Interviewer: A proline set within a helix marks this site on an AraC family transcriptional regulator from Desulfosporosinus sp. I2, and the binder is an antibody Fv.

The target sequence, possibly a single domain, is: MSKYSLIRQFENSLGLSPHQYIINLRVNYAKNLLKGNKSISEIAVESAFYDQSHFIKCFKEYTGVTPKKYKN

The starting Fv is: VH: EVQLVESGGGLVQPGGSLRLSCAASGFTIRDSFMHWVRQAPGKGLEWVASILSDGGETSYADSVKGRFTISADTSKNTAYLQMNSLRAEDTAVYYCARSLFTKGGYHGSMAYWGQGTLVTVSS VL: DIQMTQSPSSLSASVGDRVTITCRASQSIFSESAWYQQKPGKAPKLLIYSDDKRQSGVPSRFSGSRSGTDFTLTISSLQPEDFATYYCQQSYILYLISTFGQGTKVEIK

Co-folded model of the target and the binder:
Amino acid sequence: MSKYSLIRQFENSLGLSPHQYIINLRVNYAKNLLKGNKSISEIAVESAFYDQSHFIKCFKEYTGVTPKKYKN
Amino acid sequence: EVQLVESGGGLVQPGGSLRLSCAASGFTIRDSFMHWVRQAPGKGLEWVASILSDGGETSYADSVKGRFTISADTSKNTAYLQMNSLRAEDTAVYYCARSLFTKGGYHGSMAYWGQGTLVTVSS
Amino acid sequence: DIQMTQSPSSLSASVGDRVTITCRASQSIFSESAWYQQKPGKAPKLLIYSDDKRQSGVPSRFSGSRSGTDFTLTISSLQPEDFATYYCQQSYILYLISTFGQGTKVEIK
Repeated sequence: MSKYSLIRQFENSLGLSPHQYIINLRVNYAKNLLKGNKSISEIAVESAFYDQSHFIKCFKEYTGVTPKKYKN
Repeated sequence: EVQLVESGGGLVQPGGSLRLSCAASGFTIRDSFMHWVRQAPGKGLEWVASILSDGGETSYADSVKGRFTISADTSKNTAYLQMNSLRAEDTAVYYCARSLFTKGGYHGSMAYWGQGTLVTVSS
Repeated sequence: DIQMTQSPSSLSASVGDRVTITCRASQSIFSESAWYQQKPGKAPKLLIYSDDKRQSGVPSRFSGSRSGTDFTLTISSLQPEDFATYYCQQSYILYLISTFGQGTKVEIK
């Protein structure tokens, strides 16, 4: 099973637009990376967010908490 | 009945420009991943560009970055490919395609294709 | 940049044969594979998406599988209408990028 398939299994389409769907996938992948030792800036880039600020904003909108708080 | 109809192909000199159109019917492009894929005569398929029509996010193959721009006009239900600084190696049939959507979400696989439009770049 | 190697480039087989076409990607991270059939003068037709799922209307003789960076399309019993060129695709939907294999021409005889 690919990492893409794993991310998809954790997240179903909920009537999301294509943009919202992609943000959802990126946030779910970032949640997995936050379990490890990578920095917030590394996770933002690896999860295909434009930059760290965009990542923090989207992550908080989706999960209700910042990536730093989620990690702890 | 999903349909995609490409237009705007033709003969152009090296260094010239063309704009391809992909008119969509049977669905709203706002709710779609849209793509351009090209095929040089006698050759295989080459992905060119993709767009998330509702967010405007785009991606490009390295061979066309800086020269081609994909866009969408949701009010006209049409996607476009602006091609600048054309080269002989850009000669191909250009297909417009739409990603597959299932209950499991959006996919990168391309379930719907147009008939293609030929672009020939030669002096 | 992601590279795809599809093999064989061509093959000849008889009606009823089992045919296997293979793609290897240089990277498999965040990828989903798909397979397409293209007949002369026509646009490609999606056969397999998400590595192993058949698109609606595709006969059950077509199947896909994945092992790491290796992807396989199998035609269990080749039919005369299966004469075509087949392409694999890797899509990286998180990054909105795709790549196609070079194609495999299947000749019936």

How do the two meet?

Designer: Every structure here, and every gain, loss or lack of change, is a computed estimate, not a measurement. Numbering is sequential along each chain; binder residues carry VH or VL, and the rest are the target's. CDR-H2 and CDR-H3 flank that proline, P18, while CDR-L3 lies against the helical residues I22, L25, R26 and Y29. Each variant is compared with the template, the best design so far.

Interviewer: In CDR-L1, VL E32 rests on Y4 and forms a salt bridge with R8. What does VL E32N do?

Designer: It is predicted to be neutral. The uncharged asparagine holds no lasting contact, but the Fv shifts and VH F33 and VH F101 reach P18, which may compensate.

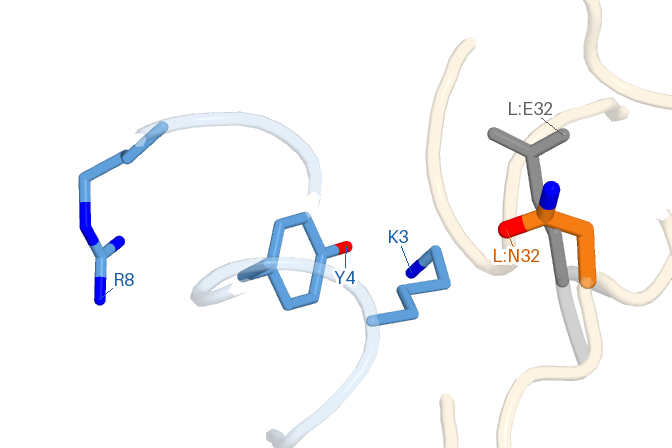
VL E32N near K3, Y4 and R8, with the old side chain gray, the new one orange and the target's residues blue. The close-ups each come from a single predicted structure, whose polar contacts are dashed; a bond that most other predictions lack is treated as absent in the text.

Interviewer: Take VH F33Y, VH K103R and VL L94K. VH F33 has no stable contact and VH K103 grazes S13, while VL L94 lies against L25, R26 and Y29, its backbone hydrogen-bonded to R26.

Designer: Computed binding goes down sharply, and no reliable complex emerges. Lysine may suit that largely nonpolar patch poorly, especially beside the positive R26, though its effect isn't isolated.

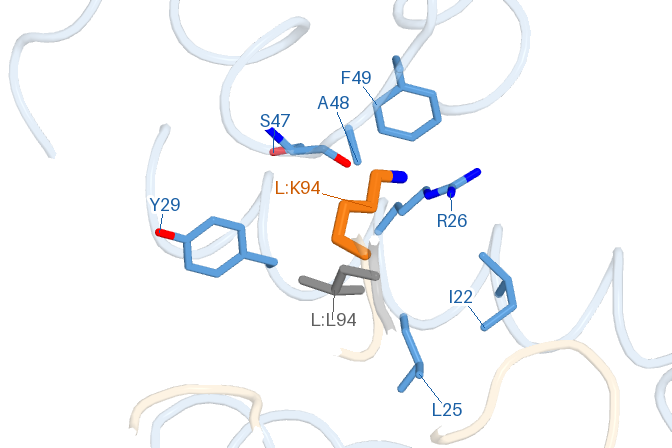
VL L94K near L25, R26 and Y29, with the variant overlaid on the template's pose.

Interviewer: And VH F33W, VL L94R and VL L96Y? VL L96 only brushes R26.

Designer: That is predicted to be strongly deleterious too, and the binding mode is uncertain. Arginine again brings positive charge toward R26, but either enlarged aromatic could also contribute.

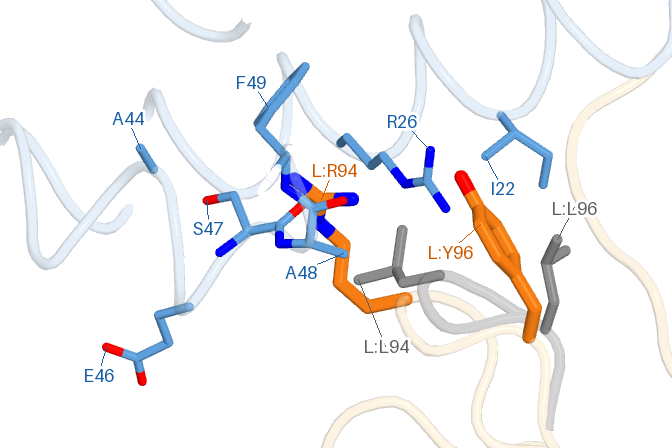
VL L94R and VL L96Y near I22, R26 and A48, with the variant overlaid on the template's pose.

Interviewer: What about VH Y106N, VL F30M and VL L94Q? VH Y106, in CDR-H3, covers S17, P18 and Y21 and bonds to R8 through its backbone. VL F30 touches K3 and Y29.

Designer: They are expected to reduce affinity greatly, with no dependable placement of the Fv. Swapping a ring and a leucine for polar amides plausibly weakens packing on both sides of the site.

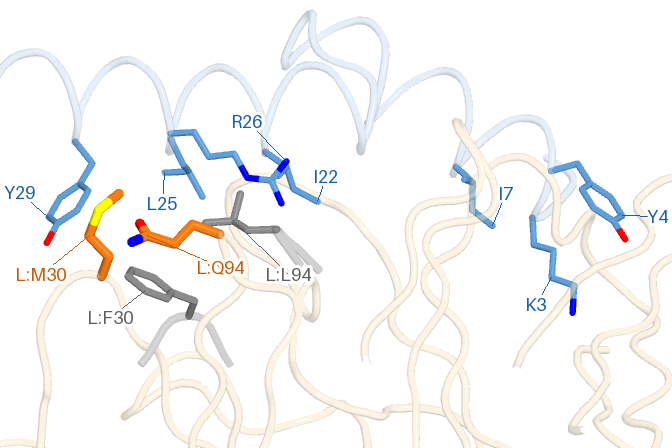
VL L94Q and VL F30M near K3, L25, R26 and Y29.

Interviewer: Consider VL F30I, VL I93H and VL L96F, where VL I93 sits against I22.

Designer: The set is expected to hurt. VL I30 meets I7, L25 and Y29, VL H93 touches L25 and hydrogen-bonds to Y21, and VL F96 only skims R26. However, the Fv moves, taking VH L52 off I22 and breaking the hydrogen bond from VH D54 to S17. Those losses may outweigh the gains.

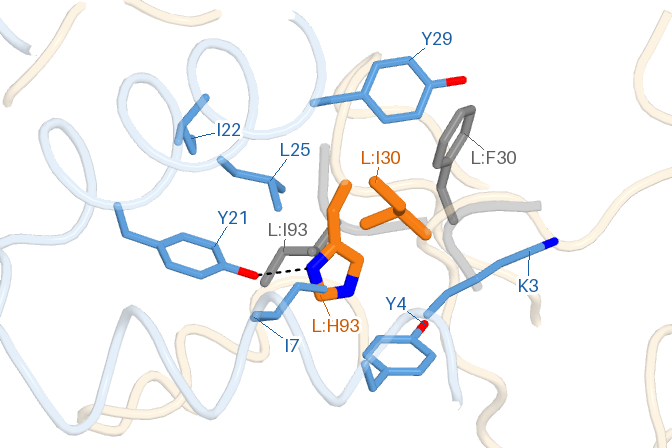
VL F30I and VL I93H near I7, Y21, L25 and Y29.

Interviewer: How do VH D54T, VH H107Y and VL I93Q fare? VH D54, in CDR-H2, nestles against P18 and H19, hydrogen-bonding to S17 and the H19 backbone. VH H107 leans on R8.

Designer: They are predicted to weaken binding substantially. VL Q93 reaches Y21 and L25, but neither new VH residue keeps a contact. Aspartate is well suited to accepting hydrogen bonds at the start of a helix, so its loss is a likely cause.

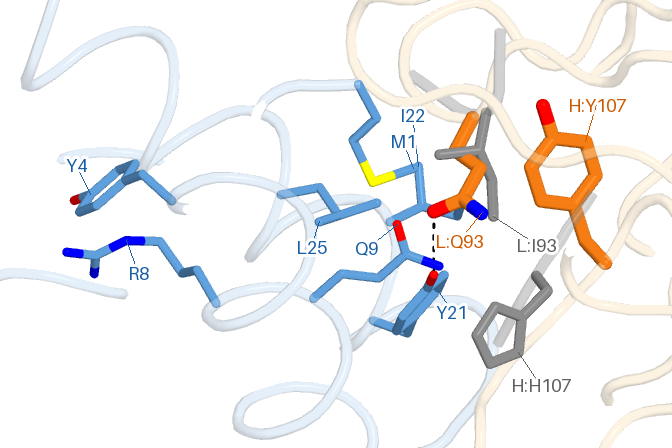
VL I93Q and VH H107Y near R8, Y21, I22 and L25.

Interviewer: Then there are VH R30Q, VH Y106D and VL D51S. VH R30 just reaches P18, and VL D51 skims S2 and S5.

Designer: Computed binding goes down. None of the new residues stays on the target, and the Fv repositions. The tyrosine probably matters most, since the other two had little contact to lose.

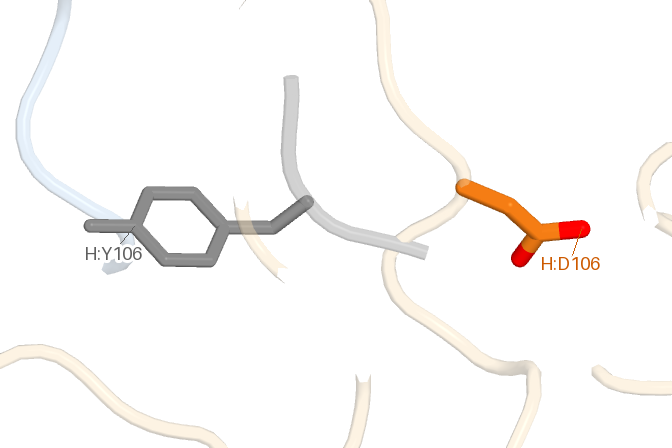
VH Y106D, with the template overlaid on the variant's pose and no target residue near enough to draw.

Interviewer: What happens with VH G105Y, VL E32W and VL L94A? VH G105 makes only glancing contact with Y21.

Designer: The combination is predicted to be deleterious. VH Y105 finds E11 and Y21, and VL W32 lies on I7 and R8 with no salt bridge. VL A94 keeps the backbone bond to R26 but loses the leucine's packing, suggesting that the bond alone is insufficient.

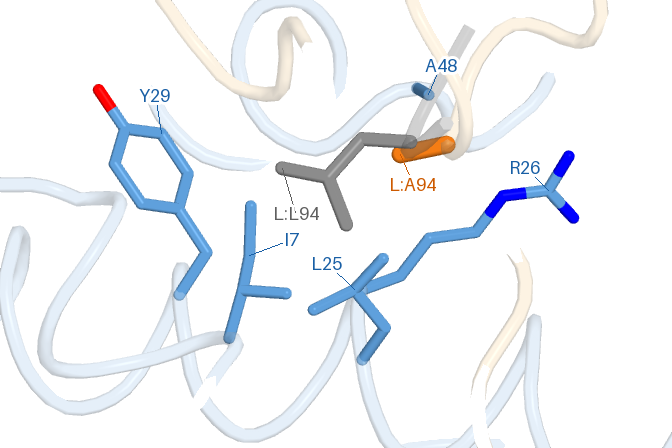
VL L94A near L25, R26 and Y29.

Interviewer: And VH Y106K alone, replacing the ring over S17, P18 and Y21?

Designer: It is expected to reduce affinity. Lysine finds no stable partner, and as the Fv shifts, VH L52 leaves I22 and VL E32 parts from R8. This single substitution suggests that the tyrosine helps seat the wider interface.

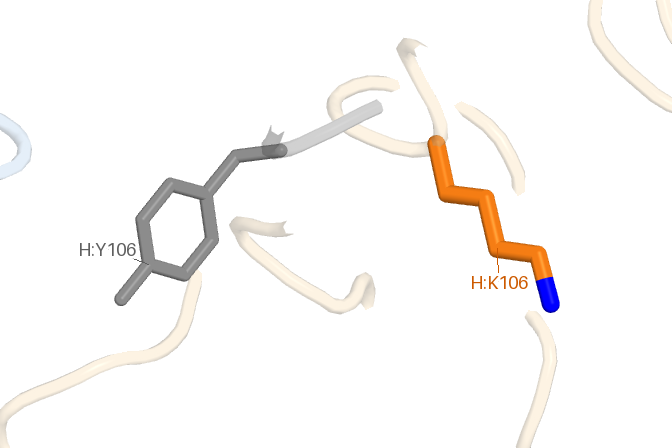
VH Y106K, with the template overlaid on the variant's pose and no target residue within drawing range.

Interviewer: Suppose we take VH D54W, VH K103T and VL D51H, changing the aspartate at S17 and H19 and two peripheral residues.

Designer: A large drop in binding is predicted. VH W54 touches H19 without the aspartate's hydrogen bonds, VH T103 grazes L14, and VL H51 holds nothing. The Fv also shifts. Bulk seems a poor replacement for those bonds.

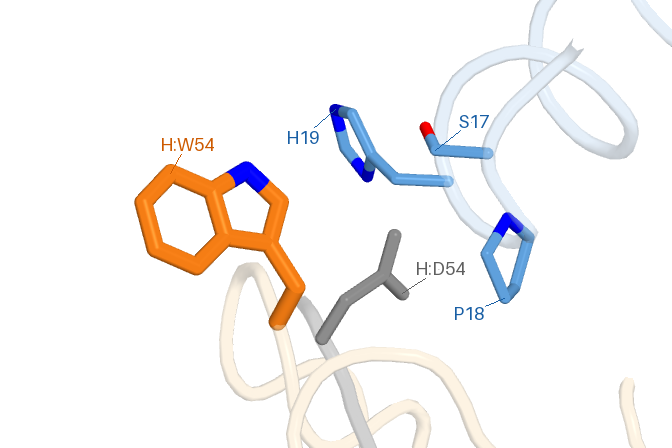
VH D54W near S17, P18 and H19.

Interviewer: What of VH G55L, VL S31K and VL I93L? The glycine brushes H19, the serine brushes Y4, and the isoleucine contacts I22.

Designer: Together they are expected to hurt. VH L55 gains H19 and VL L93 spans I22 and L25, while VL K31 has no partner. The Fv moves and VH D54 loses its bond to S17, perhaps because leucine next door disturbs the loop.

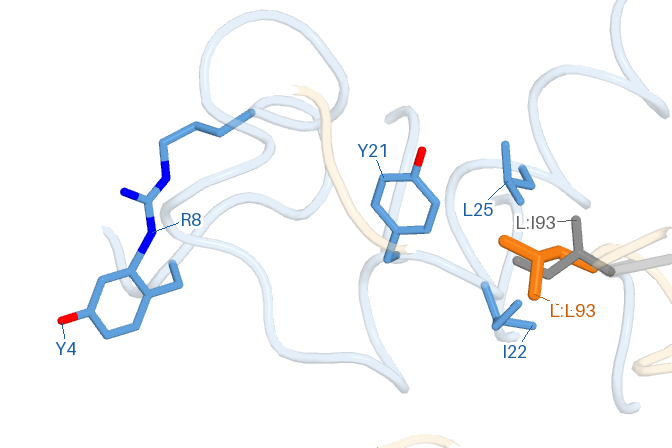
VL I93L near Y21, I22 and L25.

Interviewer: How about VH G105E by itself, at the glycine skimming Y21?

Designer: It is predicted to strengthen binding, and this variant becomes the template. The glutamate lies against I7, and in the shifted complex VH H107 and the VH Y106 backbone hydrogen-bond to K3, although the VL E32 salt bridge disappears. Negative charge may suit the neighborhood of K3 and R8, but the glutamate pairs with neither here.

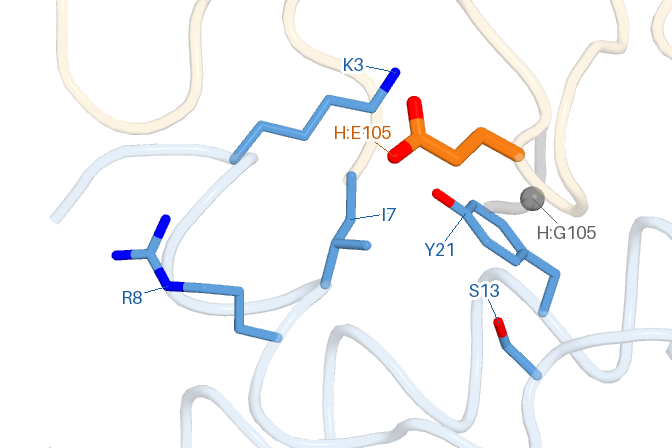
VH G105E near K3, I7, R8 and Y21.

Interviewer: On that template, what do VH E57W, VL F30L and VL L94W do? VH E57 forms a salt bridge with R26, and VL F30 now touches M1, L6 and Y29.

Designer: They are predicted to weaken binding severely, leaving no trustworthy arrangement. Removing the partner of R26 while crowding it with tryptophans is a plausible explanation.

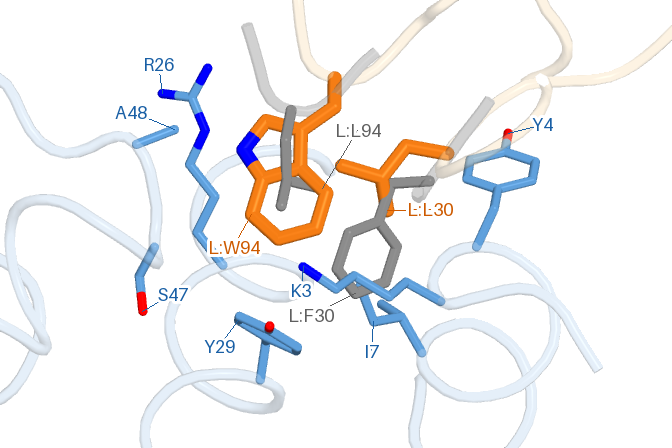
VL L94W and VL F30L near K3, R26, Y29 and A48.

Interviewer: Consider VH L52I, VL F30N and VL Y95F. VH L52 covers P18 and I22; VL Y95 rests on A48 and hydrogen-bonds to the E46 backbone.

Designer: Computed binding goes up, and all three join the template. VH I52 adds H19 to the leucine's contacts, VL N30 retains Y29, and VL F95 keeps A48 without the hydrogen bond. The Fv resettles, bringing VH F33 onto P18 and giving up the bonds to K3. Closer packing around the proline may explain the gain, though no substitution is isolated.

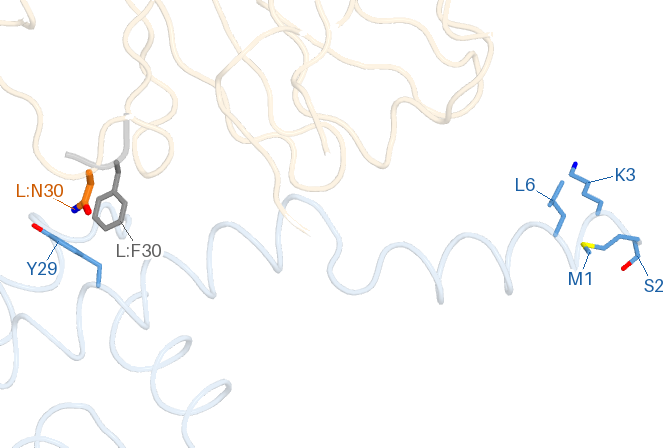
VL F30N near M1, L6 and Y29.

Interviewer: And VH I52Y, VH D54Q and VH Y106M? All three current residues touch P18, and the tyrosine now hydrogen-bonds to the L16 backbone.

Designer: They are expected to hurt badly, and no convincing complex forms. Changing the shapes around the proline probably spoils both the packing and the hydrogen bonding there.

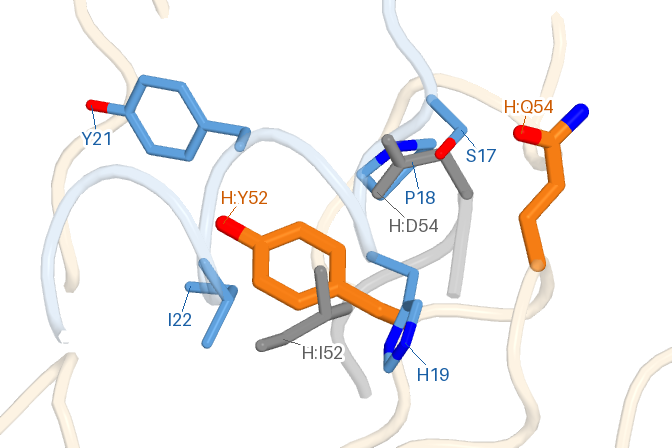
VH I52Y and VH D54Q near S17, P18, H19 and I22.

Interviewer: What about VH D31L, VH F33T and VH Y106W? VH D31 grazes P18, while VH F33 now lies on P18 and I22.

Designer: The variant is predicted to be deleterious. VH L31 reaches S17, and VH W106 keeps P18, Y21 and the L16 bond. But VH T33 scarcely reaches the proline and VH D54 slips off it, so thinner coverage of P18 may be responsible.

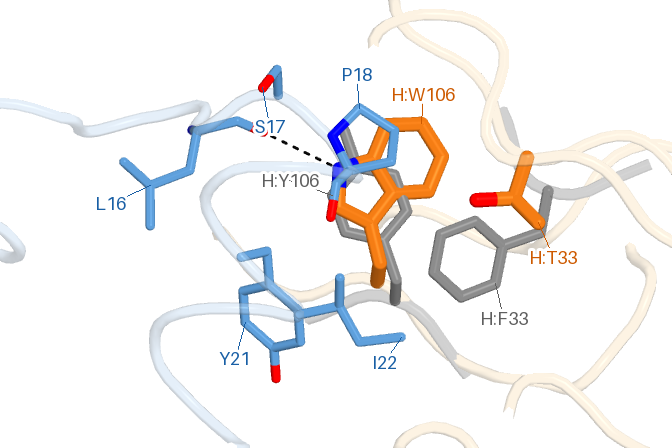
VH Y106W and VH F33T near L16, P18, Y21 and I22.

Interviewer: Take VH F101H, VH H107Y and VL I93L. VH F101 brushes L14, VH H107 now has no steady partner, and VL I93 still touches I22.

Designer: They are expected to enhance affinity and are carried forward. VH H101 makes no lasting contact, VH Y107 lies against R8, and VL L93 joins L6 to I22. VH E105 now forms a salt bridge with R8 and a hydrogen bond to Y21, which may drive the gain. VH H107Y and VL I93L each appeared earlier in variants that fared worse, so context seems to matter.

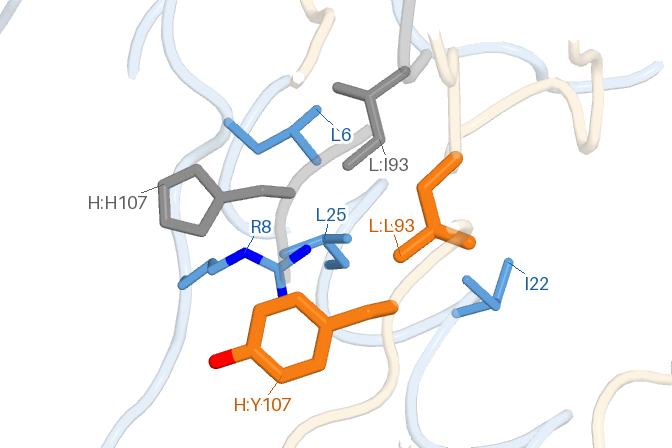
VL I93L and VH H107Y near L6, R8, I22 and L25.

Interviewer: Which design is best overall?

Designer: That one, with a confidently modelled interface and far stronger predicted binding than the start. It carries VH L52I, VH F101H, VH G105E, VH H107Y, VL F30N, VL I93L and VL Y95F.

Its sequence is: VH: EVQLVESGGGLVQPGGSLRLSCAASGFTIRDSFMHWVRQAPGKGLEWVASIISDGGETSYADSVKGRFTISADTSKNTAYLQMNSLRAEDTAVYYCARSLHTKGEYYGSMAYWGQGTLVTVSS VL: DIQMTQSPSSLSASVGDRVTITCRASQSINSESAWYQQKPGKAPKLLIYSDDKRQSGVPSRFSGSRSGTDFTLTISSLQPEDFATYYCQQSYLLFLISTFGQGTKVEIK

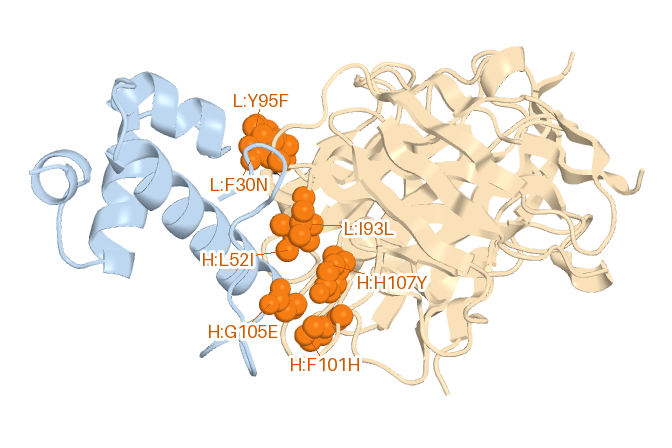
The whole final complex, with the target pale blue, the binder pale orange and side chains that differ from the start as orange spheres.

Interviewer: So what does this target want from a binder?

Designer: The predictions favor enclosing P18 with VH F33, VH I52 and VH Y106, while VH D54 hydrogen-bonds to S17 and the H19 backbone. They favor acids facing the arginines: VH E57 at R26, and VH E105 at R8, alongside VH Y107 and the more dispensable VL E32. Leucines at VL 93 and VL 94 suit the surface formed by L6, I22, L25 and Y29, and VL F95 covers A48 without needing a hydroxyl.

They disfavor replacing VH D54, VH Y106 or VL L94. Every variant doing so has weaker predicted binding, whether the newcomer is charged, smaller or bulkier, although only VH Y106K is tested alone. Extra contacts elsewhere don't appear to repay disturbing those positions.